Engineer: The target is a DUF86 domain-containing protein from Bacilli. Its site combines helical surfaces with neighboring loops, and the binder is an antibody Fv.

Target: MYFVNREKIEQTVVCLETALRQSKELTGDALTVSLAWERIGFLVIESIIDIGNSMIDGFIMRDPGSYEDIVMILEDERVIDASLATSLKRIVALRTQIVREFTTSSTAEIRNVLFEEETQLRRFPDAVRHYLETELGPVSAFLPNEE

Starting design: VH: QVQLVQSGAEVKKPGSSVKVSCKASGYSIKYGIMHWVRQAPGQGLEWIGYIVLKRDAIEYNQKFKDKATITADESTNTAYMELSSLRSEDTAVYYCARPPGPKDYWGQGTLVTVSS VL: DIQMTQSPSTLSASVGDRVTITCSASSSLKGVHWYQQKPGKAPKLLIYTTSYLQSGVPARFSGSGSGTEFTLTISSLQPDDFATYYCHQAESLPLTFGQGTKVEVK

Here is the predicted structure of the unmutated complex.
């Protein structure tokens, strides 16, 4: 029995797509652009993690031991292929830098990783949508309460 | 590599019970959904029920609610289905299976024959 | 309960024939799954969610349909394809299968 909030996952996927589109439209002075890239990096990383956790929970997948393990679980479950998994692991690895080591974080590194992995990262939204369309298991008549 | 291996064929008398096992390897039965399906001789496939061990959830086809009892043991990675008050019409091959999709796996089947 | 009705129940065909099996559901479905079963063997998934080919399944198998009407097609029947075929819905409890279509040698 699946407890998948498909609508909430789609909202997060759209958030991810929006952040990627906005990253190509950044303008302003060096400080403004730097802060915008940190925010875009945060949104991209947290969207990947949130989508992954929502799928793991809703489709009754194994529990993750780390953020990188979230991506490995999605690969094991064939939500994503190996090429996309490699890219997503590199991206989520930045989370420690943004969250715990924010006093020494590098906007250039965030930007460079997102730029280098963009081609693969753009495949993630449709990979998720495809899985949601094709995993037609029985679902609860009652969705989990929203928090 | 995922594999589901079921217990061997059984010959039972009417009124007795039988417990069919389904041992999984290559994944933990705590996760995912484990189904039981039967096929009477020369007949089609019938869904009996499923267990979701992570959620402590079991669902039965109403037809089998008073006939079948589905359980699982995480420590041995084994699912079970017990059939009670056996009658001749319970003669069938019983399968354990994972749900449809890219990860569809079936046990080899267990023939349960009920005859006097 | 969602009833799954297959047509025909038995089909005689020769190698090279185009084979079409129909599945009709009593209620609208998002998709159906197709299984192949040979005597003494467990069912084998061919097509999931109406039209997606399972890994390792030959390209001569295809599926289509929507709503209440779904079709399995074998474009050119091979000796390995003589078997019984079942459509299946897994979205509504109780889960149900079609009664089966036996494809046998003409």
């Amino acid at each position: 029995m699946y407890f998948v909030n498909r609508e909430k996952i789609e909202q997060t996927v759209v958030c991810l797509e929006t952040a990627l589109r906005q990253s190509k439209e950044l303008t302003g002075d060096a400080l403004t652009v730097s802060l915008a890239w940190e925010r875009i990096g945060f949104l991209v990383i947290e969207s990947i993690i949130d989508i992954g956790n929502s799928m793991i929970d809703g489709f009754i997948m194994r529990d993750p031991g780390s953020y990188e393990d979230i991506v490995m679980i999605l690969e094991d479950e064939r939500v994503i292929d190996a090429s996309l998994a490699t890219s997503l692991k590199r991206i989520v690895a930045l989370r420690t830098q943004i969250v715990r080591e924010f006093t020494t974080s590098s906007t250039a590194e965030i930007r460079n990783v997102l730029f280098e992995e963009e081609t693969q990262l753009r495949r993630f939204p449709d990979a998720v949508r495809h899985y949601l369309e094709t995993e037609l298991g029985p679902v609860s008549a009652f969705l989990p309460n929203e928090e | 590599q995922v594999q589901l291996v079921q217990s061997g064929a059984e010959v039972k008398k009417p009124g007795s019970s039988v417990k069919v096992s389904c041992k999984a390897s290559g994944y933990s039965i705590k996760y995912g959904i484990m189904h039981w399906v039967r096929q009477a001789p020369g007949q089609g496939l019938e869904w009996i029920g499923y267990i979701v061990l992570k959620r402590d959830a079991i669902e039965y086809n109403q037809k089998f609610k008073d006939k079948a009892t589905i359980t699982a043991d995480e420590s041995t990675n084994t699912a079970y289905m017990e059939l009670s008050s056996l009658r001749s019409e319970d003669t069938a091959v019983y399968y354990c299976a994972r749900p449809p999709g890219p990860k569809d796996y079936w046990g080899q089947g267990t023939l349960v024959t009920v005859s006097s | 309960d969602i009833q799954m009705t297959q047509s025909p129940s038995t089909l005689s065909a020769s190698v090279g024939d185009r084979v079409t099996i129909t599945c009709s559901a009593s209620s609208s479905l998002k998709g159906v799954h197709w299984y192949q079963q040979k005597p003494g063997k467990a069912p084998k998934l061919l097509i999931y969610t109406t039209s997606y080919l399972q890994s390792g399944v030959p390209a001569r198998f295809s599926g289509s349909g929507s709503g209440t009407e779904f079709t399995l097609t074998i474009s050119s029947l091979q000796p390995d394809d003589f078997a019984t075929y079942y459509c299946h819905q897994a979205e509504s409890l109780p889960l149900t299968f079609g009664q089966g279509t036996k494809v046998e040698v003409k």

Analyst: All structures and binding outcomes here are computed, not measured. H: and L: mark the heavy and light chains, each numbered sequentially; unprefixed residues are the target's. Each mutant is built on and compared with the reference, the best design so far.

Engineer: What does H:Gly32→Tyr + H:Tyr50→Leu do?

Analyst: H:Gly32 in CDR-H1 hydrogen-bonds to Ile60, backbone to backbone; H:Tyr50 in CDR-H2 grazes Met1 and Pro138. The mutant ranks far lower, with no reliable pose. A ring may not fit where the backbones meet.

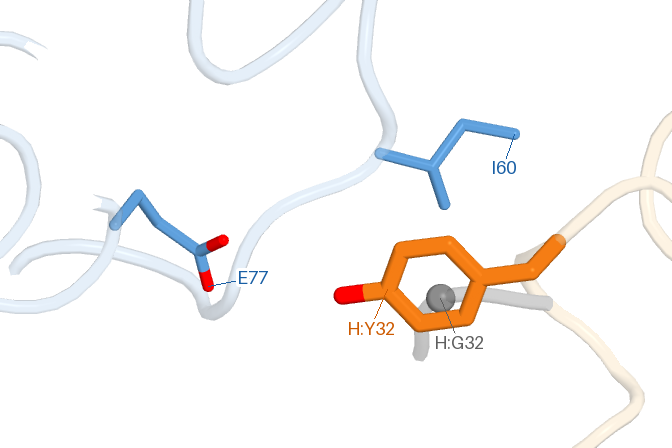
H:Gly32→Tyr with Ile60 and Glu77, showing old side chains in gray, new ones in orange and target residues in blue. The close-ups each come from a single predicted structure, whose polar contacts are dashed; the description keeps to bonds found in a majority of the models.

Engineer: And H:Gly32→Tyr + H:Pro102→Arg?

Analyst: The glycine holds Ile60, while H:Pro102 in CDR-H3 rests against Arg78 and bonds to it through the backbone. Predicted binding is greatly reduced, and placement is uncertain. Suspicion falls on the recurring glycine change.

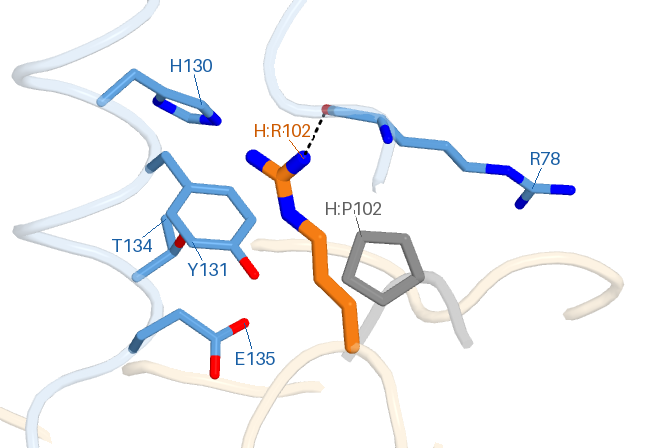
H:Pro102→Arg with Arg78, Tyr131 and Glu135.

Engineer: What about H:Tyr31→Pro + L:Tyr52→Pro?

Analyst: H:Tyr31 lies against Met61 and Arg62, and L:Tyr52 in CDR-L2 against His130 and Thr134. The pair is computed to be strongly unfavorable, leaving no dependable pose. Prolines remove aromatic surface and could distort either loop.

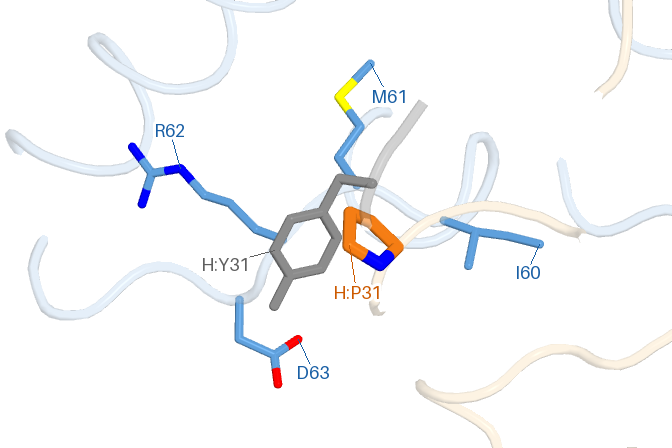
H:Tyr31→Pro with Met61 and Arg62.

Engineer: How does L:Tyr52→Val + L:Ala90→Arg fare?

Analyst: The tyrosine covers His130 and Thr134; L:Ala90 in CDR-L3 brushes Leu136, Gly137 and Pro138. This ranks far lower, without a clear placement. Lost packing or crowding by arginine could be responsible.

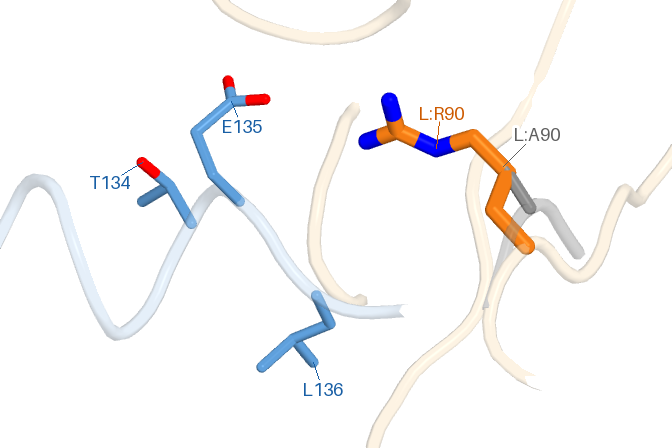
L:Ala90→Arg with Thr134, Glu135 and Leu136.

Engineer: And H:Gly32→Arg + L:Thr49→Asp?

Analyst: The glycine bonds to Ile60. L:Thr49 hydrogen-bonds to Thr134's backbone and touches Thr134 and Leu136. Predicted binding is sharply reduced, and the new contacts are uncertain. Arginine may be too bulky, and aspartate lacks threonine's hydrogen-bond donor.

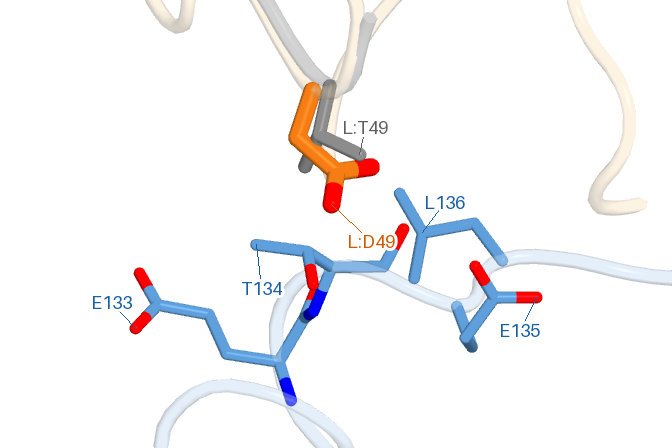
L:Thr49→Asp overlaid on the reference pose, with Thr134 and Leu136.

Engineer: What happens with H:Tyr31→Lys + H:Arg55→His?

Analyst: The tyrosine meets Met61 and Arg62. H:Arg55 in CDR-H2 touches Ile60 and engages Asp57's charge and backbone. The mutant ranks much lower, with no settled pose. Lysine might repel Arg62, while shorter, mostly neutral histidine probably loses the salt bridge.

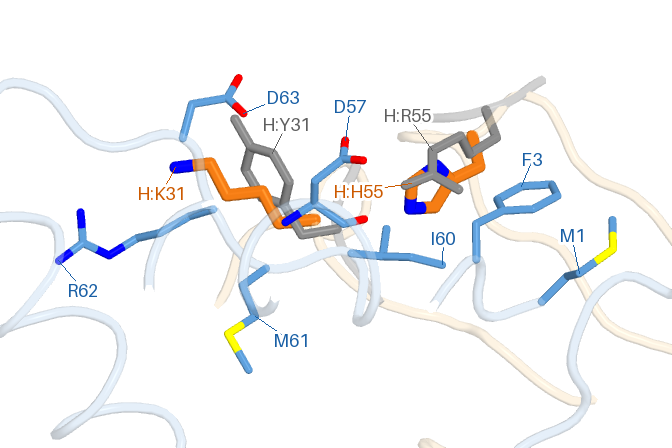
H:Tyr31→Lys + H:Arg55→His overlaid on the reference pose, with Asp57, Ile60 and Arg62.

Engineer: And L:Gly31→Phe + L:Glu91→Leu?

Analyst: L:Gly31 in CDR-L1 skims Leu136; L:Glu91 skims Leu136 through Pro138. This is computed to be highly unfavorable, with no trustworthy pose. Such faint contacts do not explain the loss.

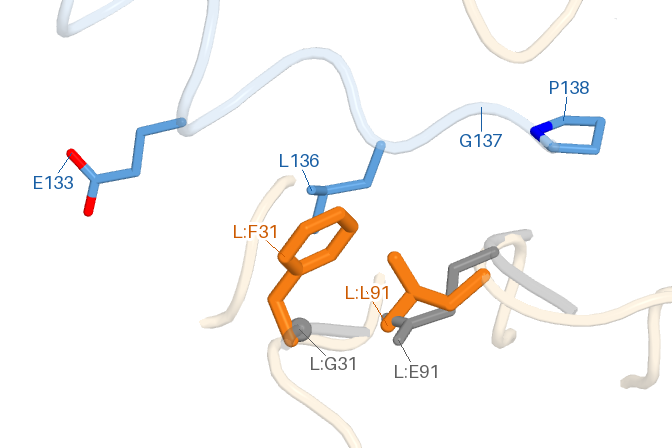
L:Gly31→Phe + L:Glu91→Leu overlaid on the reference pose, with Leu136, Gly137 and Pro138.

Engineer: What about H:Gly32→Asn + L:Gly31→Arg?

Analyst: The first glycine bonds to Ile60, and the second grazes Leu136. Predicted binding is greatly reduced, and the pose is unresolved. Either position may lack room for a side chain.

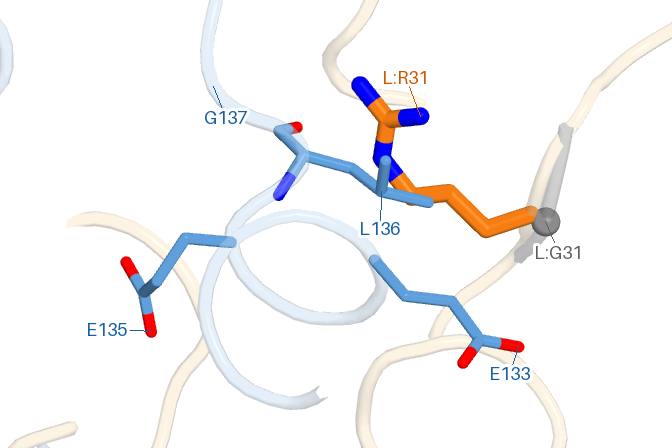
L:Gly31→Arg overlaid on the reference pose, with Glu133, Glu135 and Leu136.

Engineer: How about H:Lys54→His + L:Tyr48→Phe?

Analyst: H:Lys54 lies along Ile60 and forms a salt bridge with Asp63; framework residue L:Tyr48 leans on Thr134. The mutant ranks far lower and cannot be placed reliably. The lysine's charge, the tyrosine's hydroxyl or both may matter.

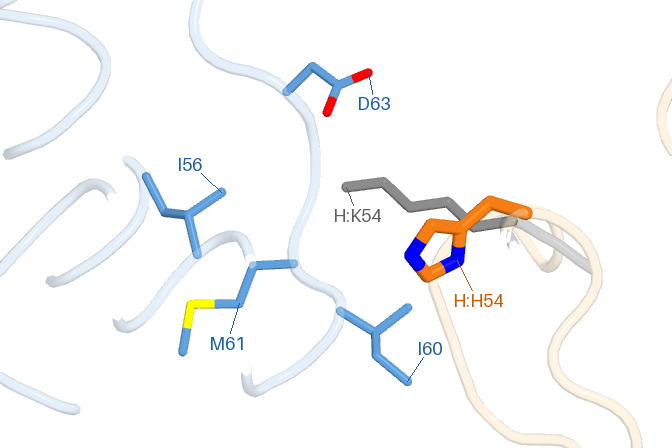
H:Lys54→His overlaid on the reference pose, with Ile60 and Asp63.

Engineer: And H:Ala57→Ile + H:Pro102→Arg?

Analyst: H:Ala57 in CDR-H2 scarcely reaches Met1, and the proline holds Arg78. Predicted binding is improved, so this replaces the starting design as the reference. H:Arg102 keeps the Arg78 contacts, lies against Tyr131, hydrogen-bonds to His130 and Thr134, and forms a salt bridge with Glu135. H:Ile57 makes no consistent contact. Arginine's reach plausibly helps, though neither change is isolated, and its earlier loss now points more toward H:Gly32→Tyr.

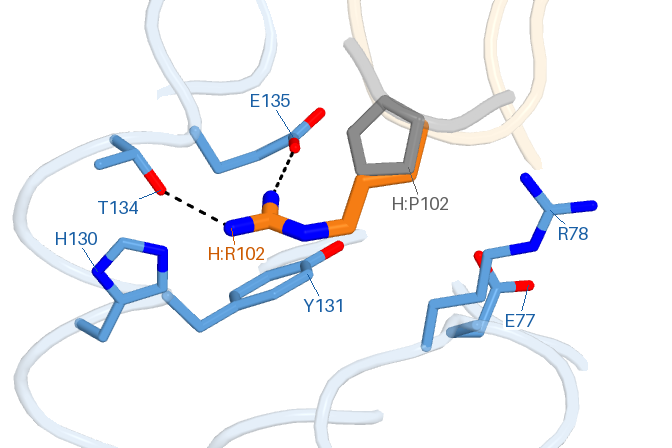
H:Pro102→Arg with Arg78, His130, Tyr131, Thr134 and Glu135.

Engineer: What does H:Ile33→Met + H:Lys103→Asn do?

Analyst: H:Ile33 touches Val139, and H:Lys103 forms a salt bridge with Glu77. Predicted binding is essentially unchanged, so the reference stays. Methionine reaches both Pro138 and Val139, while asparagine hydrogen-bonds to Glu77. Extra packing might offset the lost charge pair, or both changes may be neutral.

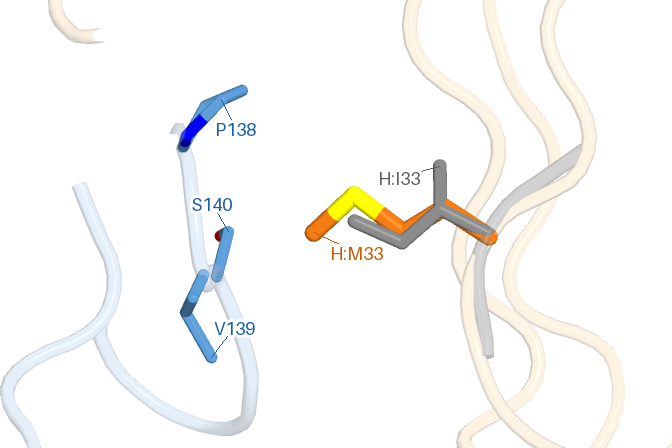
H:Ile33→Met with Pro138 and Val139.

Engineer: And L:Lys30→Gly + L:Tyr48→Asp?

Analyst: These rest on Leu136 and Thr134, respectively. The mutant ranks far lower, with no convincing pose. Both changes remove packing surface, which probably weakens the light chain's hold.

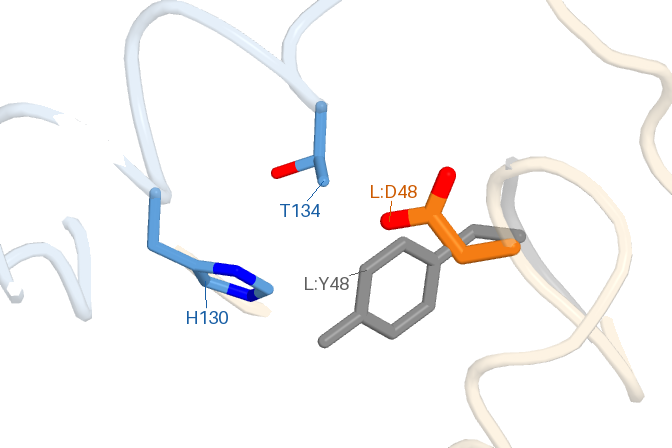
L:Tyr48→Asp overlaid on the reference pose, with His130 and Thr134.

Engineer: What about H:Tyr50→Leu + H:Pro100→Thr?

Analyst: H:Tyr50 now sits against Pro138; H:Pro100 in CDR-H3 brushes Glu135 and Leu136. The pair is computed to be favorable and joins the reference. Leucine only grazes Pro138 and threonine Tyr2, while H:Arg55 gains packing against Ile60. These contacts hardly explain the gain; the loops may settle differently.

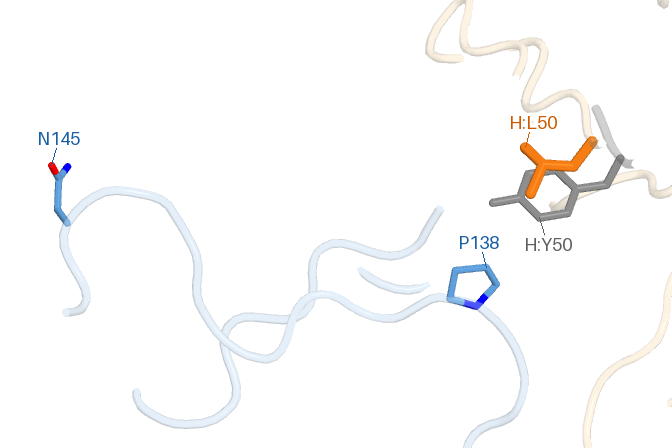
H:Tyr50→Leu with Pro138 and Asn145.

Engineer: How does H:Lys54→Leu + L:Tyr48→Leu fare?

Analyst: The lysine still engages Ile60 and Asp63, and the tyrosine Thr134. Predicted binding is heavily reduced, and placement is uncertain. Hydrophobic character alone seems insufficient at one or both positions.

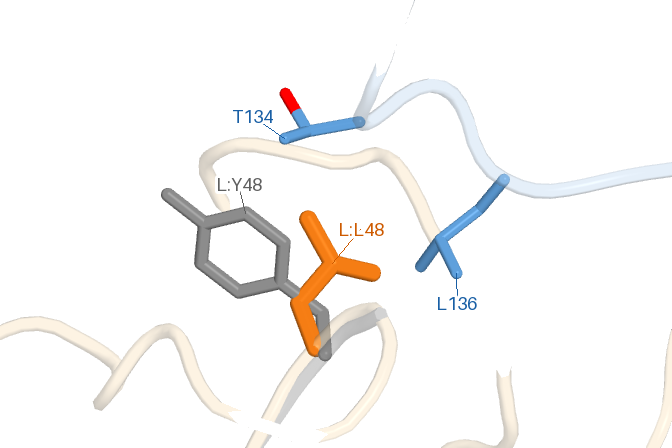
L:Tyr48→Leu overlaid on the reference pose, with Thr134 and Leu136.

Engineer: And H:Arg55→Phe + H:Arg102→Lys?

Analyst: H:Arg55 touches Phe3 and Ile60 and bonds to Asp57's backbone. H:Arg102 contacts Arg78, Tyr131 and Thr134. The mutant ranks higher and becomes the reference.

The pose shifts. Phenylalanine covers Met1 and Ile60, while lysine lies against Arg78 and Tyr131, with backbone hydrogen bonds to Arg78 and Glu135. H:Ile33 trades Tyr2 for Val139, which H:Leu50 also reaches. H:Lys103 loses a bond to Asp76's backbone, and L:His33 leaves Leu136. Better nonpolar packing may outweigh the losses, but neither change can be credited alone.

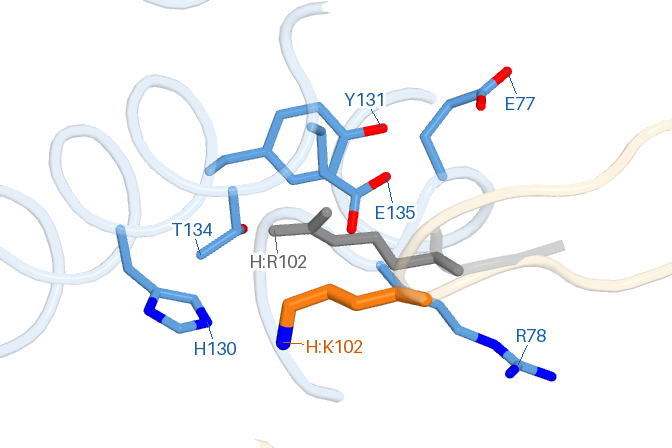
H:Arg102→Lys with Arg78, Tyr131 and Glu135.

Engineer: What about H:Gly32→Tyr + H:Lys102→Arg?

Analyst: The glycine bonds to Ile60; the lysine meets Arg78, Tyr131 and Glu135. This is computed to be strongly unfavorable, with no reliable pose, so the reference stays. Since earlier references accommodate H:Arg102, the tyrosine is the likelier cause.

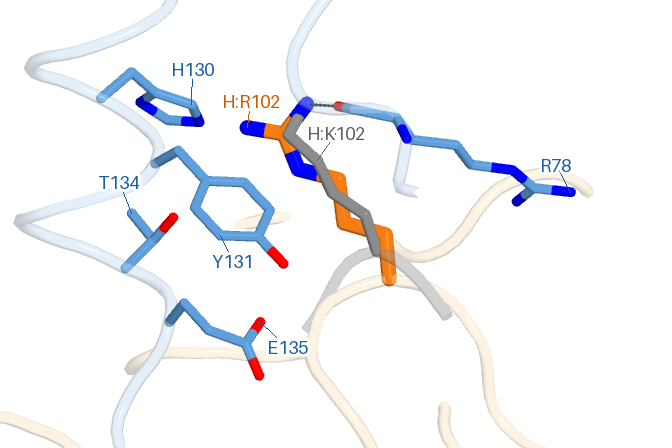
H:Lys102→Arg with Arg78, Tyr131 and Glu135.

Engineer: Which design is best overall?

Analyst: The one carrying H:Tyr50→Leu + H:Arg55→Phe + H:Ala57→Ile + H:Pro100→Thr + H:Pro102→Lys. It ranks far higher than the start, with a confidently predicted interface.

Final design: VH: QVQLVQSGAEVKKPGSSVKVSCKASGYSIKYGIMHWVRQAPGQGLEWIGLIVLKFDIIEYNQKFKDKATITADESTNTAYMELSSLRSEDTAVYYCARPTGKKDYWGQGTLVTVSS VL: DIQMTQSPSTLSASVGDRVTITCSASSSLKGVHWYQQKPGKAPKLLIYTTSYLQSGVPARFSGSGSGTEFTLTISSLQPDDFATYYCHQAESLPLTFGQGTKVEVK

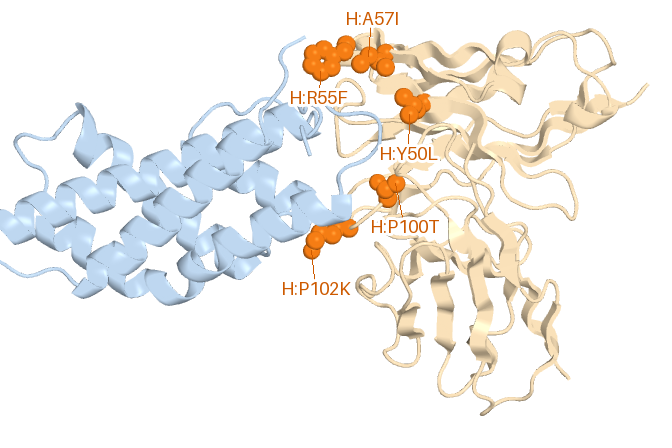
The final complex, with the target pale blue, the binder pale orange and changed side chains as orange spheres.

Engineer: What does this target want from a binder?

Analyst: Around Ile60, the predictions favor a close backbone approach by H:Gly32, packing from H:Tyr31 and H:Val52, and a positive H:Lys54 facing Asp63. They favor nonpolar cover nearby: H:Phe55 and H:Ile57 on Met1, H:Ile33 and H:Leu50 on Val139, and L:Leu93 and L:Leu95 on Pro138.

Along the helices, they favor a long, positive side chain at H:102 spanning Arg78 and Tyr131, with L:Tyr48, L:Thr49 and L:Tyr52 surrounding Thr134. H:Arg98 and H:Lys103 pair with Glu77, though the lysine appears replaceable.

They argue against enlarging H:Gly32 or L:Gly31, removing H:Lys54's charge, or replacing H:Tyr31 or the light-chain residues around Thr134. Because every mutant pairs two changes, these single-position preferences remain inferences.